# Reading a nanobody interface with an anti-sigma factor antagonist

The starting design is a nanobody resting against a largely helical face of an anti-sigma factor antagonist from Bacteroidota, possibly one domain of that protein. Structures and binding outcomes here are all predictions, with no experiments behind them.

Target: MEFTYKIEEKKDYCVLHFSGNLIEKSQALEMFDRFEELLNKDCKKFVIDMAGFKYMNSTGLNTLITILTKARKSGGEAIIASVPDNIKSLMLITKLNNIFTIAGNESEAEKLFLKEA

Starting design: QVQLVESGGGLVQAGGSLKVSCAASGRISFIFMMAWFRQAPGKEREFVSGIDYFLSTDYADSVKGRFTISRDNTKNTVSLQMDSLKPEDTAVYYCAAADDGLYDDEDEKEYDYWGQGTQVTVSS

A model of the two together, with the target as the first chain:
Amino acid sequence: MEFTYKIEEKKDYCVLHFSGNLIEKSQALEMFDRFEELLNKDCKKFVIDMAGFKYMNSTGLNTLITILTKARKSGGEAIIASVPDNIKSLMLITKLNNIFTIAGNESEAEKLFLKEA
Amino acid sequence: QVQLVESGGGLVQAGGSLKVSCAASGRISFIFMMAWFRQAPGKEREFVSGIDYFLSTDYADSVKGRFTISRDNTKNTVSLQMDSLKPEDTAVYYCAAADDGLYDDEDEKEYDYWGQGTQVTVSS
């Protein structure tokens, strides 16, 4: 019902595990603060793991795009993984799949980052 | 890179309507957020309305119900229909845009591109 997140810092990238529902800007404010802290610690490669995620509206999708674009602006990259079918369809309709990288799961995302070497 | 050009400003009587538009040109790969700010003489520039790529809108309280923002993603244009205009709406209206998502769409510091502004004057 609520939005929750978990941060996992790995050797070469960081993972943001999203769970629940994201429908209001206020739900993401603390997560944004933590994300900026990671960027300041020079973590610039991110996996957004959506396996536990259930629902978002356009405000929630805005939050996802903010993370992805801020990572790129800092010289890094973000890959979204385990995207629920309804969100994947929305990204196709809006053509965001042409701009951002989507992986089937975190393991696939890790391989894509290693290929960027 | 991205250049924003506003149009449609002018003089209108109180209670009247006016539409301002903004077109983006140049090397455009992706514009996530487009917005209107305004600056009245002697005042700080303030947020008026914004619209993201998904057509989700936001409005300052002072214009809710009177102004309608719209966006055409294929032409990279944003428009602001201003109805029931008041003398206090008199200002230079600026188009703004950002390539990336914003933490706070009302914060002018988060916007990457700005137009030169168009004057809107509402007579009493």

Numbering runs sequentially along each chain rather than by an antibody scheme. The binder's F30 and F32 (CDR1) and F54 (CDR2) cover a mostly nonpolar patch around target L61, I65, L96 and I99. CDR3 lies over target T66 and T69, and its acidic residues pair with target K25, K70 and K73.

Each candidate changes the incumbent, the best binder so far, and is compared with it.

## D99→E

D99, in CDR3, only grazes target T69. Is lengthening it a predicted upgrade or downgrade?

Result: Neither; a sideways move, so the incumbent stays. E99 finds no lasting partner, which suggests that the extra reach offers little here.

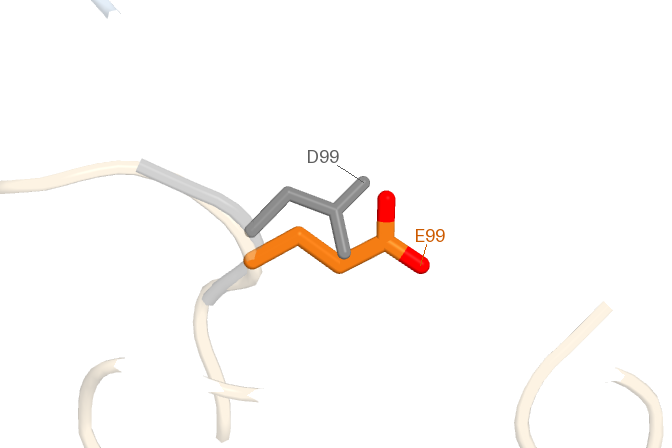
D99→E, with no target residue near enough to draw; close-ups show old side chains in gray, new ones in orange and target residues in blue. Throughout, dashed lines are the polar contacts of just the one model drawn; the text counts only contacts that most of the models share.

## F54→Y + S56→N + D100→W

F54 rests on target L61, I65, T94 and L96, while S56 brushes target S58. D100, in CDR3, lies against target T69 and forms salt bridges with K70 and K73. Is this candidate predicted to at least match the incumbent?

Result: No, it falls short, and no reliable pose emerges. A hydroxyl near nonpolar residues or the loss of salt bridges could be responsible, but the effects cannot be separated.

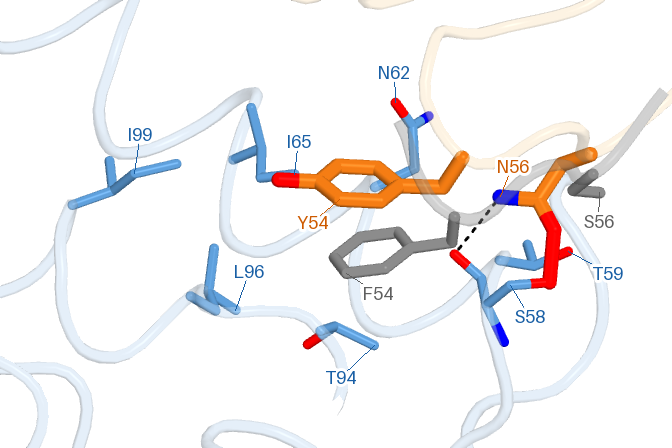
F54→Y and S56→N near target S58, N62, I65, T94 and L96.

## D58→E

D58, in CDR2, makes only glancing contact with target K25. Should this count as a predicted gain of binding?

Result: Yes, it gains binding and becomes the incumbent. E58 holds no persistent contact, though binder L102 gains a backbone hydrogen bond to target K25. The benefit may therefore be indirect.

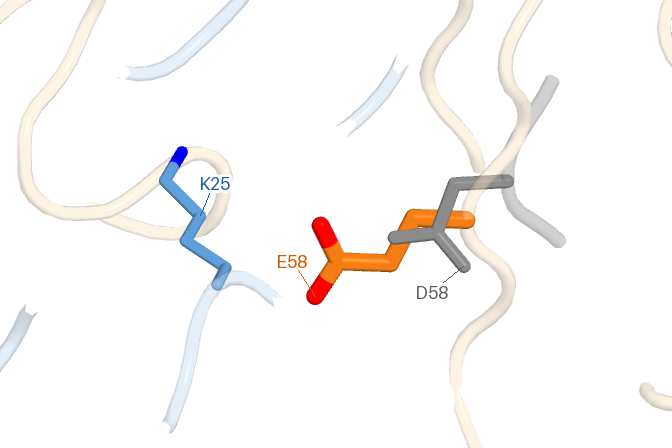
D58→E beside target K25.

## D100→R

In the new incumbent, D100 touches target T69 and pairs with K73. Is reversing its charge an upgrade or a downgrade for predicted binding?

Result: A large downgrade, with no dependable pose. With the surrounding loop unchanged, arginine probably brings positive charge too near the target's lysines.

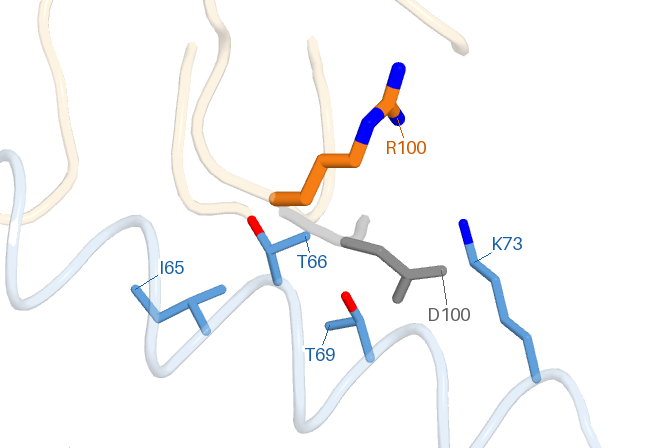
D100→R near target I65, T66, T69 and K73.

## F54→L

F54 still covers target L61, I65, T94 and L96. Does a smaller nonpolar residue meet the incumbent's standard of predicted binding?

Result: Yes, and surpasses it, so L54 is carried forward with E58. Leucine sits against target S58, L61 and T94. It may fit this edge of the patch more comfortably than a rigid ring.

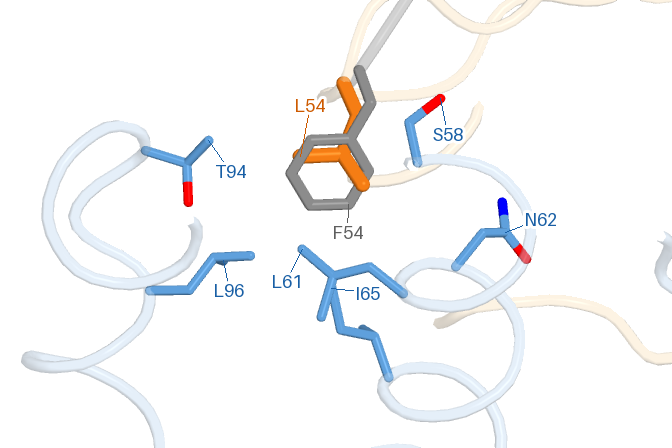
F54→L among target S58, L61, N62, I65, T94 and L96.

## L102→I

L102, in CDR3, hydrogen-bonds to target K25 through its backbone. Is its isomer expected to gain binding?

Result: No, it loses binding. I102 gives up that bond and merely skims target T66. Binder F30 picks up target I65 and binder D99 pairs with target K73, without making up the loss. Branching near the backbone may suit this particular loop arrangement poorly.

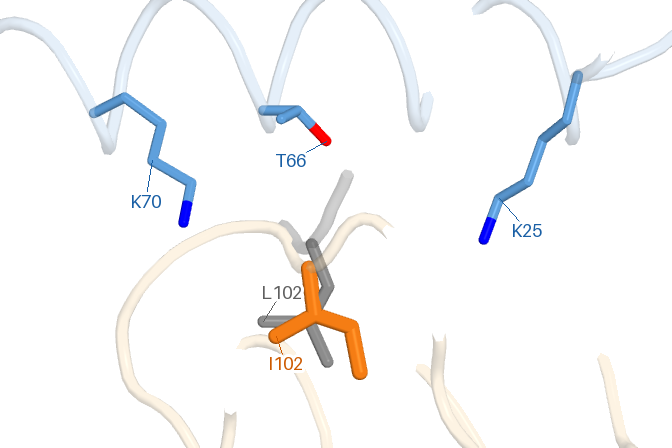
L102→I near target K25, T66 and K70.

## E110→Y

E110, in CDR3, forms a salt bridge with target K70. Does tyrosine make for a predicted upgrade or downgrade?

Result: A downgrade. Y110 settles on no target residue, although binder Y53 gains a hydrogen bond to the backbone of target T94. Losing the charge pair is the likely cost.

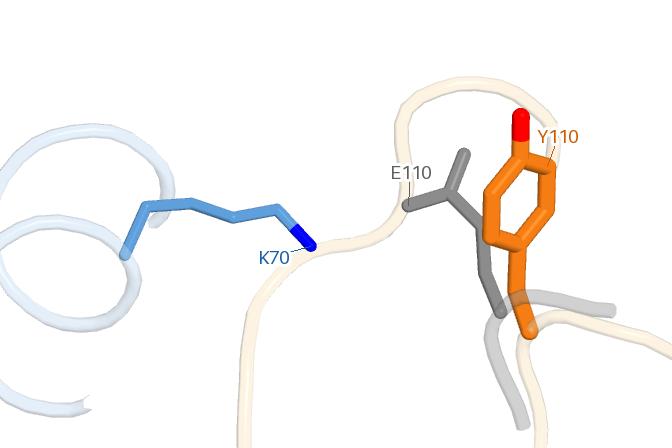
E110→Y beside target K70.

## Y103→G

Y103, in CDR3, lies against the target's F32, E36, T66 and K70 and hydrogen-bonds to E36. Can glycine keep predicted binding at the incumbent's level or above?

Result: No, it falls far short, and its placement is uncertain. Removing the ring probably strips away a broad contact surface and loosens the loop.

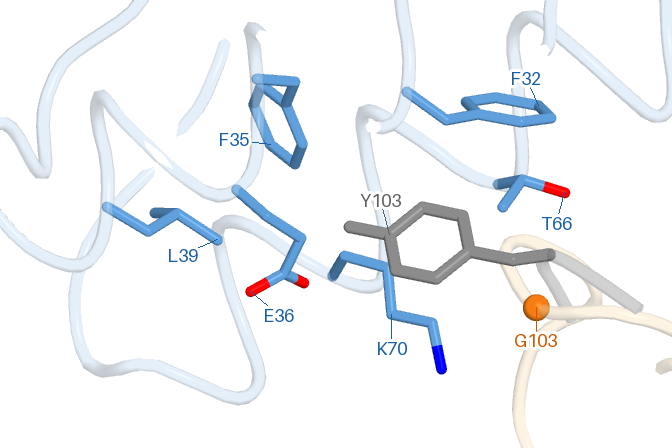
Y103→G laid onto the earlier pose, near target F32, F35, E36, L39, T66 and K70.

## F30→S + Y53→R + D100→E

F30 contacts target L96 and I99, and Y53, in CDR2, also touches L96. D100 lies against target T69, K70 and K73, pairing with both lysines. Is this a gain-of-binding candidate in the predictions?

Result: No, it loses binding heavily and has no trustworthy pose. Polar replacements plausibly suit the nonpolar patch badly, though no single change can be blamed.

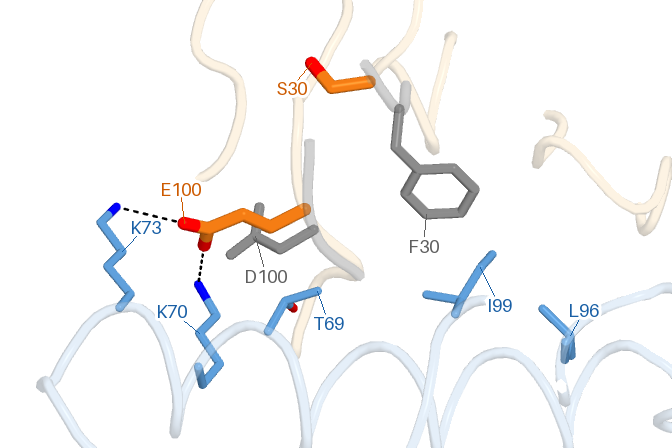
D100→E and F30→S with target T69, K70, K73, L96 and I99.

## D52→N + D100→K + L102→F

D52, in CDR2, hydrogen-bonds to target N62. D100 pairs with target K70 and K73, and the L102 backbone bonds to target K25. Upgrade or downgrade for computed binding?

Result: A large downgrade, with no convincing pose. Charge repulsion, added bulk and altered hydrogen bonding are all possible causes.

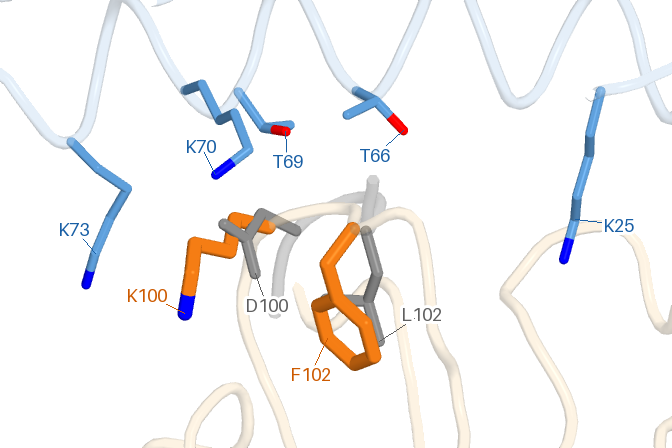
D100→K and L102→F near target K25, T66, T69, K70 and K73.

## D100→E

D100 contacts target T69 and bridges to K70 and K73. Is a longer acid, on its own, expected to bind at least as well?

Result: No, it falls short. E100 touches the same residues and keeps the K70 salt bridge, but loses the one to K73. In this pose, length seems to matter alongside charge.

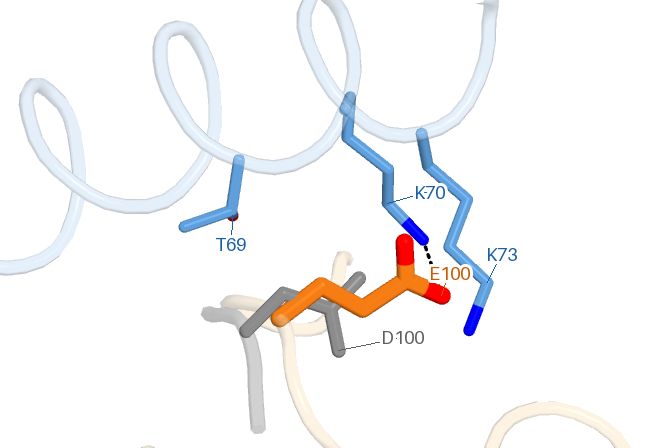
D100→E against target T69, K70 and K73.

## G101→T

The backbone of G101, in CDR3, hydrogen-bonds to target T69 and K70. Is adding a side chain predicted to gain binding?

Result: No, it loses a great deal, and no clear pose remains. Threonine probably crowds the helix or prevents a bend that glycine allows.

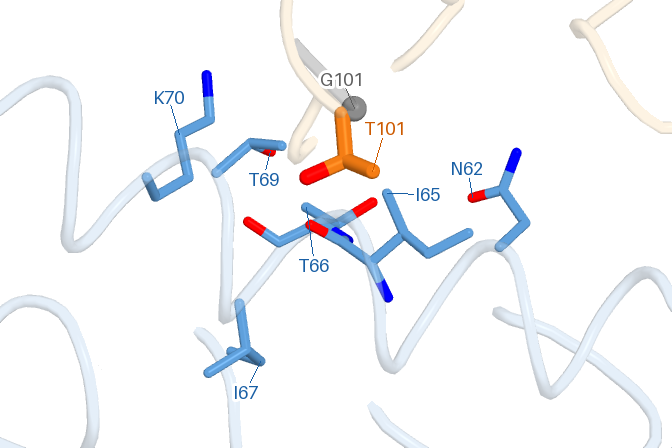
G101→T laid onto the earlier pose, near target N62, I65, T66, I67, T69 and K70.

## F32→R

The binder's F32 rests on target N62 and I65. Is arginine a predicted upgrade or downgrade?

Result: A large downgrade, and the binder cannot be placed reliably. The likely problem is burying a charge where a flat, nonpolar ring meets the helix.

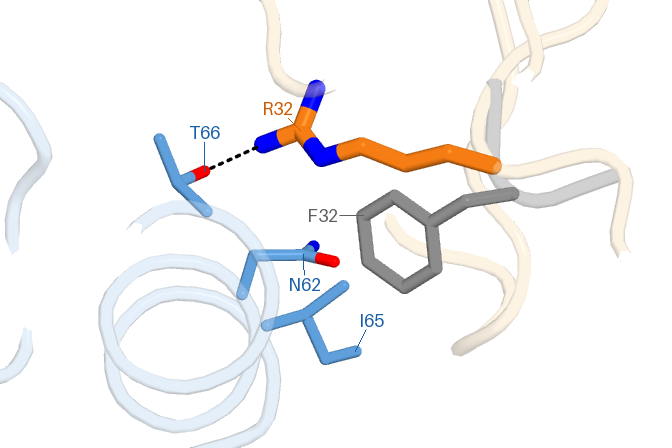
Binder F32→R beside target N62, I65 and T66.

## D100→F

D100 sits against target T69 and is paired with K70 and K73. Does an aromatic ring clear the bar set by the incumbent's predicted binding?

Result: No, it falls far short, without a credible pose. Phenylalanine cannot form the salt bridges, and apparently nothing in this candidate compensates.

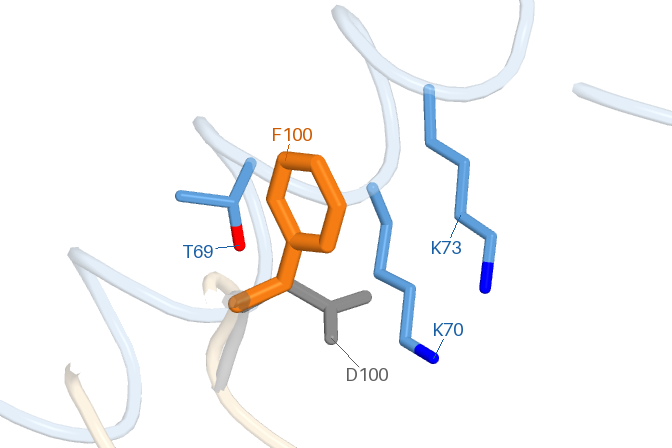
D100→F near target T69, K70 and K73.

## D100→R + L102→I + D112→N

D100 touches target T69 and pairs with K70 and K73. The L102 backbone bonds to target K25, and D112, also in CDR3, pairs with target K73. Should the combination count as a predicted gain of binding?

Result: Yes, it gains greatly and becomes the incumbent. The pose shifts: R100 rests on target T69, the I102 backbone bonds to target K25 and N62, and N112 has no stable partner.

Binder F30 gains target I65, while binder F32 trades I65 for L61. Binder D52 switches from target N62 to S58, and binder L54 leaves target T94.

D100→R and L102→I each lower predicted binding alone, and D112→N is never tested alone, so the credit belongs to the combination. Giving up the acids that pair with target K73 may free CDR3 to settle where arginine and isoleucine fit.

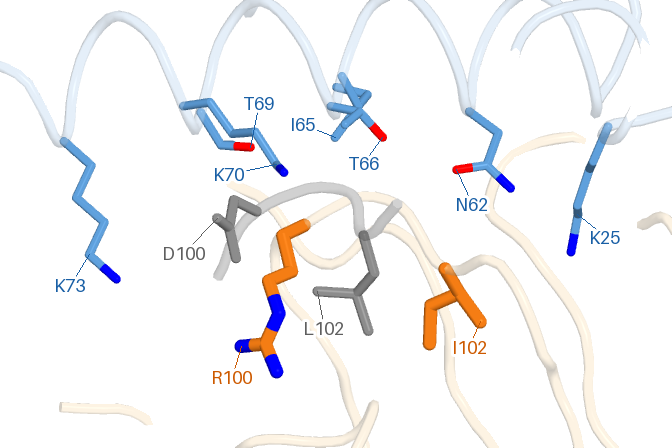
D100→R and L102→I with target K25, N62, I65, T66, T69, K70 and K73.

## The best design

The overall best carries F54→L + D58→E + D100→R + L102→I + D112→N. It is predicted to bind far better than the start, with a confidently modelled interface.

Final design: QVQLVESGGGLVQAGGSLKVSCAASGRISFIFMMAWFRQAPGKEREFVSGIDYLLSTEYADSVKGRFTISRDNTKNTVSLQMDSLKPEDTAVYYCAAADRGIYDDEDEKEYNYWGQGTQVTVSS

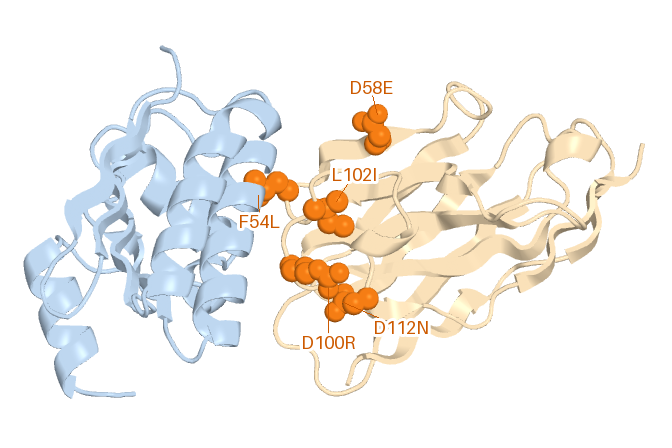
The final complex, with the target pale blue, the binder pale orange and side chains that differ from the start as orange spheres.

## What this target wants

The predictions favor nonpolar coverage of target L61, I65, L96 and I99, supplied by aromatic binder residues F30, F32 and Y53. Leucine is preferred to phenylalanine at binder position 54. Hydrogen bonds border this patch, from binder D52 to target S58 and from Y53 to the backbone of target T94.

In CDR3, they favor glycine at 101 and a substantial side chain such as Y103, which ends up against target K25 and L29. Target K25 is a hub, engaging the backbones of binder I102 and Y103 and the acid of D105.

Binder position 100 depends on its neighbors. The original pose favors aspartate there and glutamate at 110, facing the target's lysines, while the shifted pose accepts R100 alongside I102 and N112. The predictions argue against charging binder position 32, enlarging G101, stripping Y103, or replacing D100 in isolation.